# Reshaping an antibody against a BON domain protein

The surface covered by this antibody was a patch of helices and adjoining loops, where tyrosines, leucines and prolines lay among polar side chains. It belonged to a BON domain-containing protein from Planctomycetia.

The target, possibly one domain of that protein: MNACDIFTTEPTTVLTSSPLPQLRRLSVTTTDHEVVITGRVTSYYMKQLAQESIRSVLGTRRLLNHVEVCPN

The starting antibody Fv: VH: QITLKESGPTLVKPTQTLTLTCTFSGFSLSSVFTDVSWIRQPPGKALEWLASISSYDDKANNPSLKSRLTVTKDTSKNQVVLTMTNMDPVDTATYYCAREYYSYYTPAVTDVWGQGTLVTVSS VL: DIQMTQSPSSLSTSVGDRVTITCRASQGIDDSLAWYQQKPGKAPKLLIYAASSLKSGVASRFSGSGSGTDFTFTISSLQPEDVATYFCQQSFNDQWTFGQGTKLEIK

Modelled complex:
């Protein structure tokens, strides 16, 4: 572990450590240019929360929120 | 301090369209983690959620009523407008607007309510 | 949609008694449940969110517990000002639903 990681959190880790069960089940794909969130949630606010949860660790990468809202 | 207030007609006739305006202060729909919702309560009955709108323009409508409901916002005026078509006496209720709040740690909750406005649908 | 079944529908008890109200969801809703107090002619007031978290400024005699489908709201020692209707609400999905309410009275 290097000292640079003290204040840096990976996008995947933000979601997998969430106290919200629906966020923990989402998948994140990261490249040099993009962070893509996929999976299913039951509400639009949960979809919004997924993307806002990782915004601070996004850096210069583009966010693509491909989470599906499945109300049932 | 967060406040919301409903305004609009208190009496409409069957088949008419109801338009209600929610004017709020102490928060903005340009902010994350806050939405505005419309909820009604027929006299002596349970609350029924109608519609919600977010700062991202996401909208959700009660599916049993969705063809009758339109929700829009004017962020610069701190207003949200509900339009409900083809009113019927069974739609007589107190109509509330309310703030929805959510966070990284908690699911959404309706944490601040307007005082409500009674809308009567009668011939 | 997710139906919320609340019981009892009414309750009459004495000042100082413990009050228990239950809410059952027709499917799992994690902890996406809130409890409200509503007095006649007034807007609802939030008491408990996320099933068990007390809203700031709400008296500590109010509490909530549960997750999944079964939820409980408790008033540890009933006070005269607690006469009201209490109801739960799920926010698990976008189609929010409310319990029918429990009317609480003092004998």
């Amino acid at each position: 572990m290097n000292a640079c990681d003290i204040f840096t959190t990976e996008p995947t880790t933000v979601l997998t450590s969430s106290p919200l069960p629906q966020l923990r089940r989402l998948s994140v794909t990261t490249t040099d240019h993009e962070v893509v969130i996929t999976g299913r949630v039951t509400s639009y606010y949960m979809k919004q929360l997924a993307q806002e949860s990782i915004r601070s660790v996004l850096g210069t990468r583009r966010l693509l929120n491909h989470v599906e809202v499945c109300p049932n | 301090q967060i406040t919301l207030k409903e305004s609009g007609p208190t009496l409409v006739k069957p088949t008419q369209t109801l338009t209600l305006t929610c004017t709020f202060s102490g928060f903005s729909l340009s902010s994350v983690f806050t939405d505005v919702s419309w909820i009604r309560q027929p006299p002596g009955k349970a609350l029924e959620w109608l519609a919600s709108i977010s700062s991202y323009d996401d909208k959700a409508n009660n599916p049993s009523l969705k063809s009758r409901l339109t929700v829009t916002k004017d962020t610069s005026k701190n207003q949200v407008v509900l339009t409900m078509t083809n009113m019927d006496p069974v739609d007589t209720a107190t109509y509330y607007c309310a703030r929805e709040y959510y966070s990284y740690y908690t699911p959404a909750v309706t944490d601040v309510w307007g005082q409500g406005t009674l809308v009567t649908v009668s011939s | 949609d997710i139906q919320m079944t609340q019981s009892p529908s009414s309750l009459s008890t004495s000042v100082g008694d413990r009050v228990t109200i239950t809410c059952r969801a027709s499917q799992g809703i994690d902890d996406s449940l809130a409890w409200y107090q509503q007095k006649p002619g007034k807007a609802p007031k939030l008491l408990i969110y996320a099933a068990s978290s007390l809203k700031s400024g709400v008296a500590s005699r109010f509490s909530g517990s549960g997750s999944g489908t079964d939820f409980t709201f408790t008033i540890s020692s009933l006070q005269p000002e607690d006469v009201a209707t209490y109801f739960c609400q799920q926010s698990f999905n976008d189609q929010w639903t409310f319990g029918q309410g429990t009317k609480l009275e003092i004998k």

Nothing was measured at the bench: every structure, and every verdict on a substitution, came from computation. Numbering ran sequentially along each chain. Residues labelled heavy-chain or light-chain belonged to the antibody.

In the starting model, heavy-chain CDR loops surrounded target Tyr44, Tyr45, Gln48, Leu49 and Glu52, while light-chain loops also reached target Pro21, Gln22, Thr42 and Pro71. Each design was built from, and compared with, the best so far, called the parent sequence.

## Design 1

Heavy-chain Tyr104→Leu / light-chain Asp94→Ser was predicted to bind far worse. The tyrosine had rested against target Glu52 and Ser53. The aspartate had touched target Ser43 and Tyr44, hydrogen-bonding to the latter's backbone. The variant could not be placed reliably, and the loss could not be assigned to either substitution.

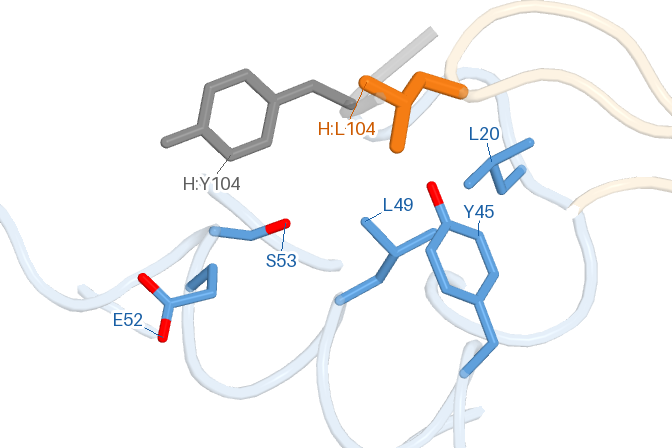
Heavy-chain Tyr104→Leu, with the old side chain gray, the new one orange, and target residues including Leu49, Glu52 and Ser53 blue. Only one of the repeated predictions is pictured each time, with dashes for its possible hydrogen bonds; the text goes by what most predictions agree on, which may be fewer bonds.

## Design 2

With heavy-chain Ala108→Gln / light-chain Phe92→Gly, the antibody was predicted to bind worse. The alanine had lain against target Tyr45, and the phenylalanine against target Gln22 and Thr42, each also hydrogen-bonding through its backbone. Glycine removes the ring and loosens a loop, while glutamine adds polar bulk. Either might have mattered, and no dependable complex emerged.

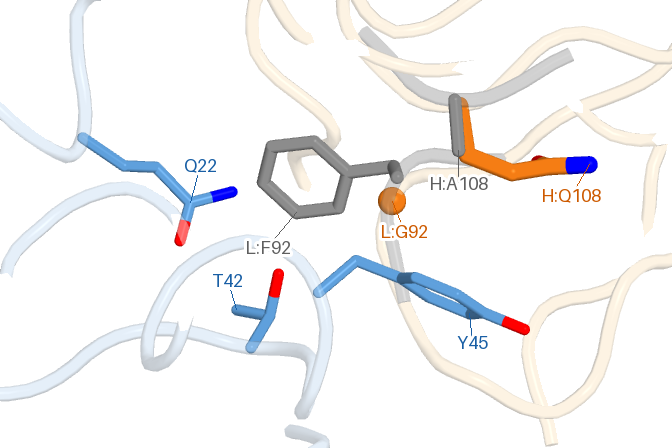
Heavy-chain Ala108→Gln / light-chain Phe92→Gly beside target Gln22, Thr42 and Tyr45.

## Design 3

Heavy-chain Tyr105→Gly gave a design predicted to bind far worse. The ring had covered target Pro19, and without it the antibody's position became uncertain. Aromatic faces pair well with proline, so lost packing was a plausible cause, as was a floppier CDR-H3.

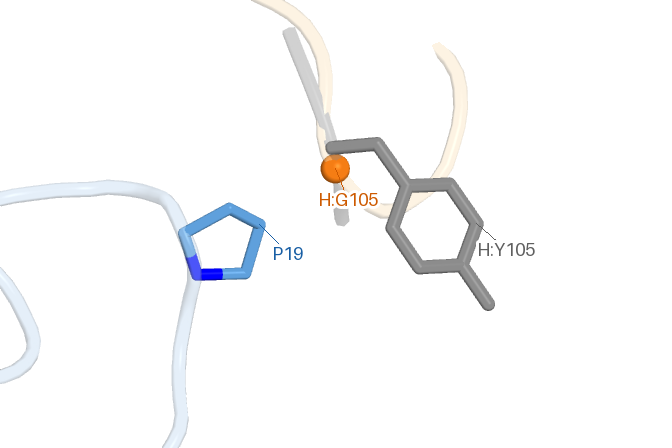
Heavy-chain Tyr105→Gly near target Pro19, overlaid on the parent's pose.

## Design 4

After heavy-chain Ala108→Met, predicted binding was about the same. Like alanine, methionine leaned on target Tyr45 and hydrogen-bonded to it through the backbone. The longer side chain apparently fitted without adding anything useful, and it was not kept.

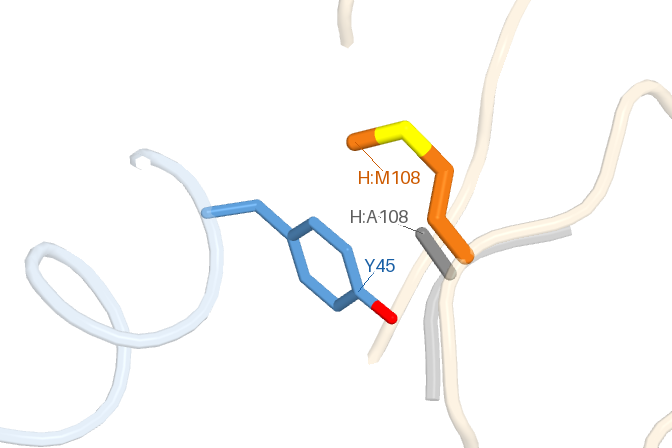
Heavy-chain Ala108→Met next to target Tyr45.

## Design 5

The heavy-chain Tyr102→Ala design was predicted to bind far worse. Tyrosine had nestled against target Tyr45 and Leu49 and hydrogen-bonded to Gln48. The variant gave no trustworthy structure, but a methyl group probably could replace neither the ring's surface nor its hydroxyl.

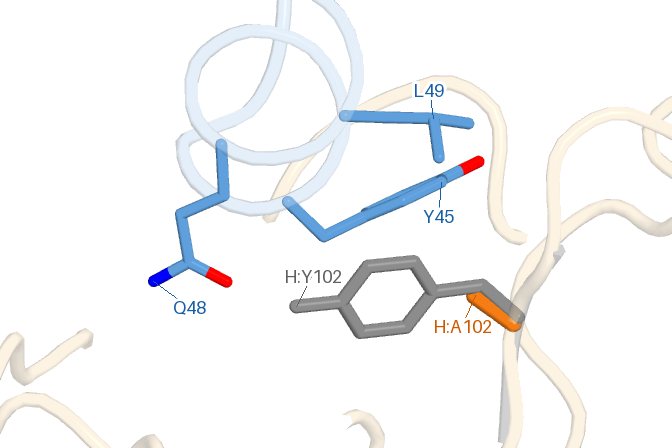
Heavy-chain Tyr102→Ala superimposed on the parent's pose, with target Tyr45, Gln48 and Leu49.

## Design 6

Heavy-chain Ser54→Phe was predicted to bind far better, and this design became the parent sequence. Serine had touched target Tyr44 and hydrogen-bonded to Gln48, whereas phenylalanine packed against both.

Its neighbours adjusted too. Heavy-chain Asp35 left target Tyr44 and hydrogen-bonded to Gln48 instead. That glutamine also gained a bond to the heavy-chain Ser55 backbone and lost its bond to heavy-chain Asp58, while heavy-chain Tyr56 formed one with target Gln51. The benefit probably came from broader packing on the helix together with this rearranged network.

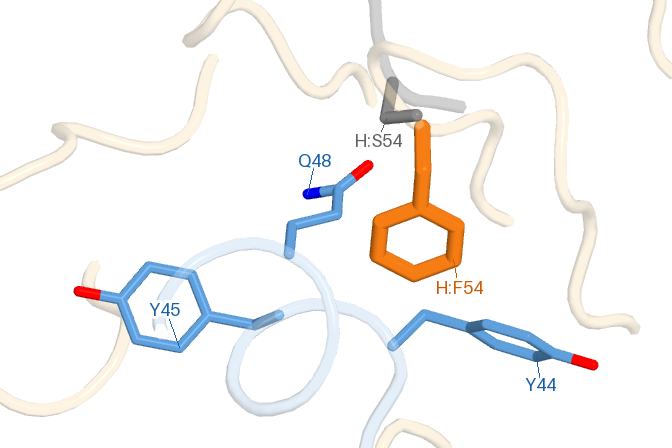
Heavy-chain Ser54→Phe among target Tyr44, Tyr45 and Gln48.

## Design 7

Heavy-chain Ser55→Val produced an antibody predicted to bind worse. Its backbone hydrogen bond to target Gln48 survived, but neighbouring heavy-chain Tyr56 lost its bond to target Gln51. The branched valine may have nudged CDR-H2 out of shape.

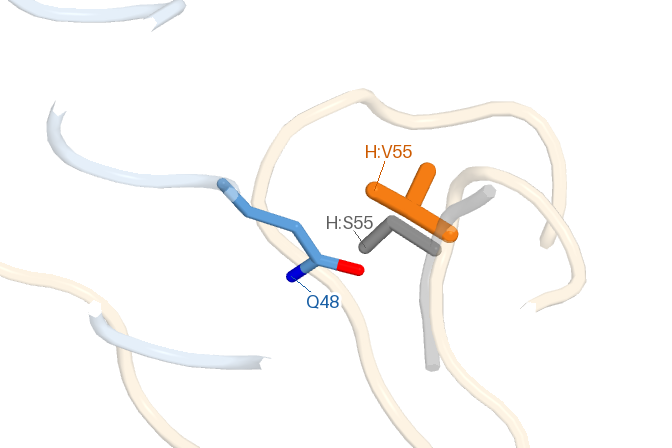
Heavy-chain Ser55→Val alongside target Gln48.

## Design 8

With light-chain Phe92→Thr, predicted binding became far worse. Threonine retained the backbone hydrogen bond to target Thr42 but lacked the ring's packing there. Elsewhere, heavy-chain Ala108 regained its backbone bond to target Tyr45, and heavy-chain Tyr56 lost its bond to target Gln51. The result suggested that side-chain bulk mattered here, consistent with the glycine in design 2.

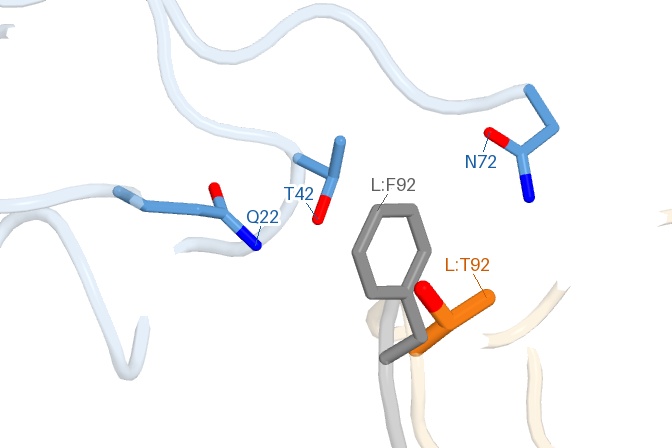
Light-chain Phe92→Thr with target Gln22, Thr42 and Asn72.

## Design 9

The combination heavy-chain Asp58→Tyr / light-chain Gln27→Tyr was predicted to bind far worse. The aspartate had sat against target Tyr44, while the glutamine had only grazed target Asn72. Either new ring might have crowded the interface, but the modelled arrangement was too uncertain to tell.

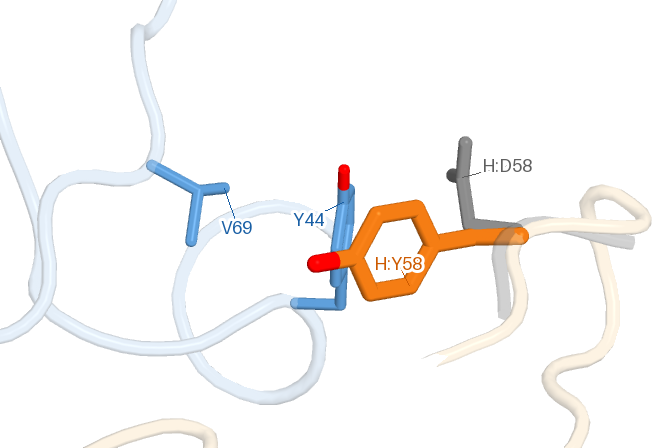
Heavy-chain Asp58→Tyr laid over the parent's pose, near target Tyr44 and Val69.

## Design 10

Heavy-chain Val32→His left predicted binding essentially unchanged. Valine had packed against target Glu52, which histidine merely brushed. That contact seemed to contribute little, and valine stayed.

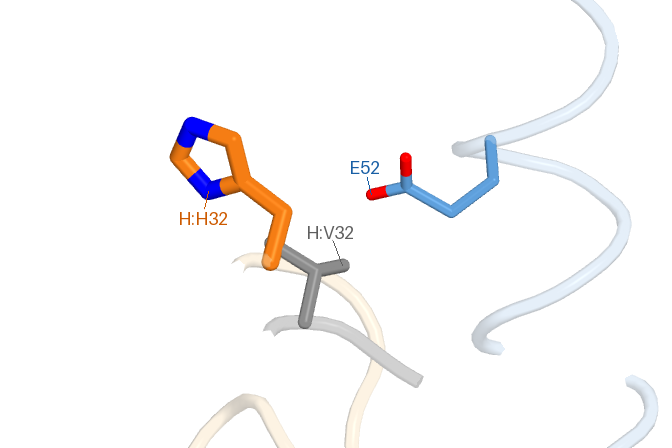
Heavy-chain Val32→His beside target Glu52.

## Design 11

Carrying heavy-chain Asp58→Gly / heavy-chain Tyr104→Phe, the antibody was predicted to bind far worse. The aspartate had contacted target Tyr44, and the tyrosine target Leu49 and Ser53. The new contacts could not be read reliably. As in design 9, replacing heavy-chain Asp58 accompanied a large loss, although neither design isolated it.

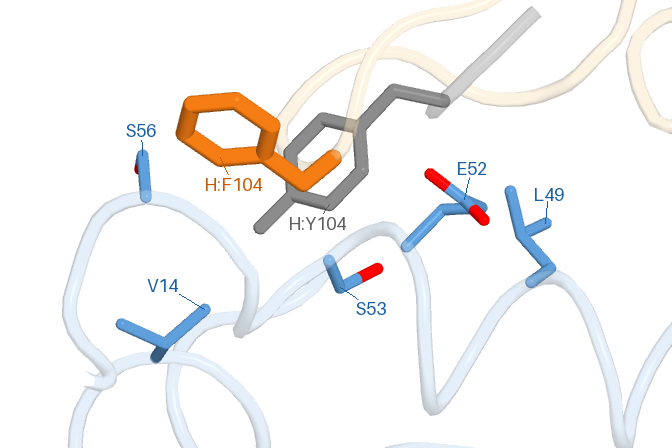
Heavy-chain Tyr104→Phe with target residues including Leu49, Glu52 and Ser53.

## Design 12

Heavy-chain Tyr104→Ile was predicted to bind about as well as the parent sequence, and was not adopted. Packing against target Leu49 and Ser53 gave way to glancing contacts with those residues and with target Ser18, Leu20 and Glu52. The ring thus seemed dispensable. This shifted suspicion toward the partner substitutions in designs 1 and 11, though leucine and phenylalanine need not behave like isoleucine.

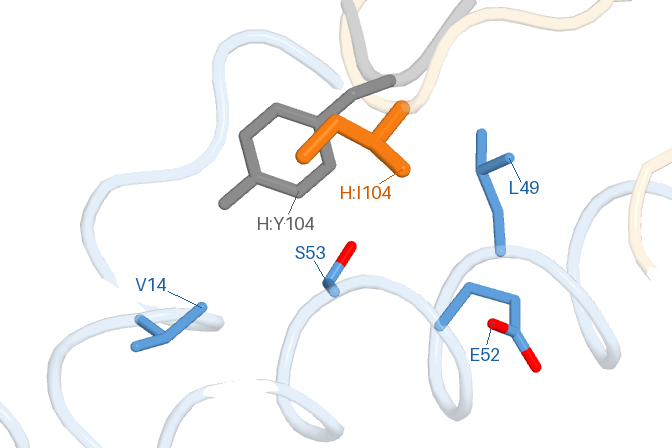
Heavy-chain Tyr104→Ile near target Val14, Leu49, Glu52 and Ser53.

## Design 13

Light-chain Ser32→Glu / light-chain Asn93→Val was predicted to bind better, and both substitutions entered the parent sequence. Serine had made no consistent contact, whereas the longer glutamate hydrogen-bonded to target Gln22 and lay against Met46. Valine kept asparagine's packing with target Pro71 but not Thr42. Glutamate's reach offered a plausible explanation, but the credit belonged to the pair.

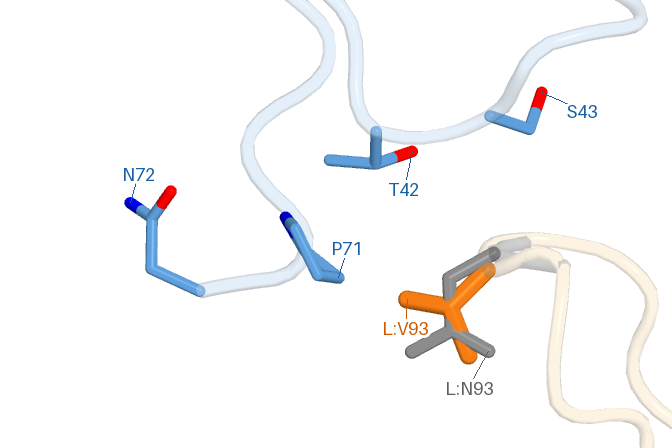
Light-chain Asn93→Val among target Thr42, Ser43, Pro71 and Asn72.

## Design 14

After heavy-chain Phe54→Asn, the design was predicted to bind far worse. Asparagine hydrogen-bonded to target Gln48 but gave up the packing against Tyr44 and Gln48. That glutamine also lost its bonds to heavy-chain Asp35 and the backbones of heavy-chain Ser55 and Tyr56. New contacts from heavy-chain Phe33 and Tyr104 farther along the helix did not compensate. Like the original serine, a small polar residue seemed a poor substitute for the ring.

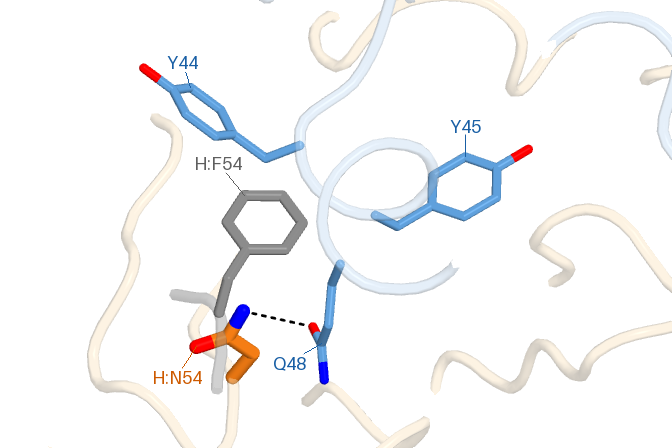
Heavy-chain Phe54→Asn with target Tyr44, Tyr45 and Gln48.

## Design 15

Heavy-chain Asp35→Asn / heavy-chain Ala108→Met made predicted binding far worse. Asparagine scarcely reached target Gln48, to which aspartate had hydrogen-bonded. Methionine kept the packing against target Tyr45 and added a backbone bond to it. Meanwhile, heavy-chain Ser55 and Tyr56 lost their backbone bonds to target Gln48, and heavy-chain Tyr104 slipped off target Glu52. Methionine had been harmless in design 4, albeit in an earlier parent sequence, so losing the carboxylate was the likelier cause.

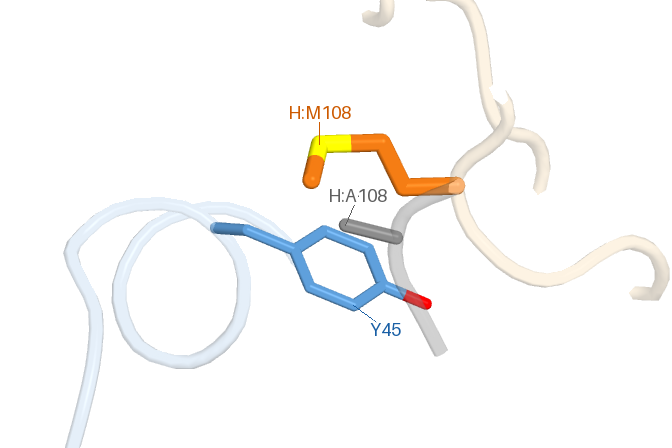
Heavy-chain Ala108→Met against target Tyr45.

## What this target favored

The best overall was design 13, predicted to bind far better than the start. It carried heavy-chain Ser54→Phe / light-chain Ser32→Glu / light-chain Asn93→Val.

Its sequence: VH: QITLKESGPTLVKPTQTLTLTCTFSGFSLSSVFTDVSWIRQPPGKALEWLASIFSYDDKANNPSLKSRLTVTKDTSKNQVVLTMTNMDPVDTATYYCAREYYSYYTPAVTDVWGQGTLVTVSS VL: DIQMTQSPSSLSTSVGDRVTITCRASQGIDDELAWYQQKPGKAPKLLIYAASSLKSGVASRFSGSGSGTDFTFTISSLQPEDVATYFCQQSFVDQWTFGQGTKLEIK

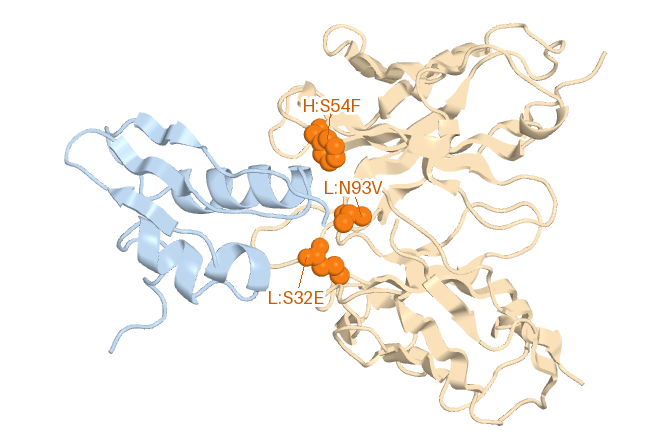
The final complex, with the target pale blue, the antibody pale orange, and side chains that differ from the start as orange spheres.

The predictions favored aromatic side chains at particular sites: heavy-chain Phe54 against target Tyr44 and Gln48, heavy-chain Tyr102 against target Tyr45 and Leu49, heavy-chain Tyr105 on target Pro19, and light-chain Phe92 on target Thr42. They also favored hydrogen bonds around target Gln48, from heavy-chain Asp35 and the CDR-H2 backbone, and the pairing of a long acidic residue at light-chain 32 with a small hydrophobic one at light-chain 93.

Heavy-chain positions 32, 104 and 108 each tolerated a substitution without gain. Keeping heavy-chain Asp58 and light-chain Asp94 looked prudent, although neither was changed alone. The changes to avoid, by these predictions, were shrinking the key rings, placing a branched valine at heavy-chain 55, and disturbing the network around target Gln48.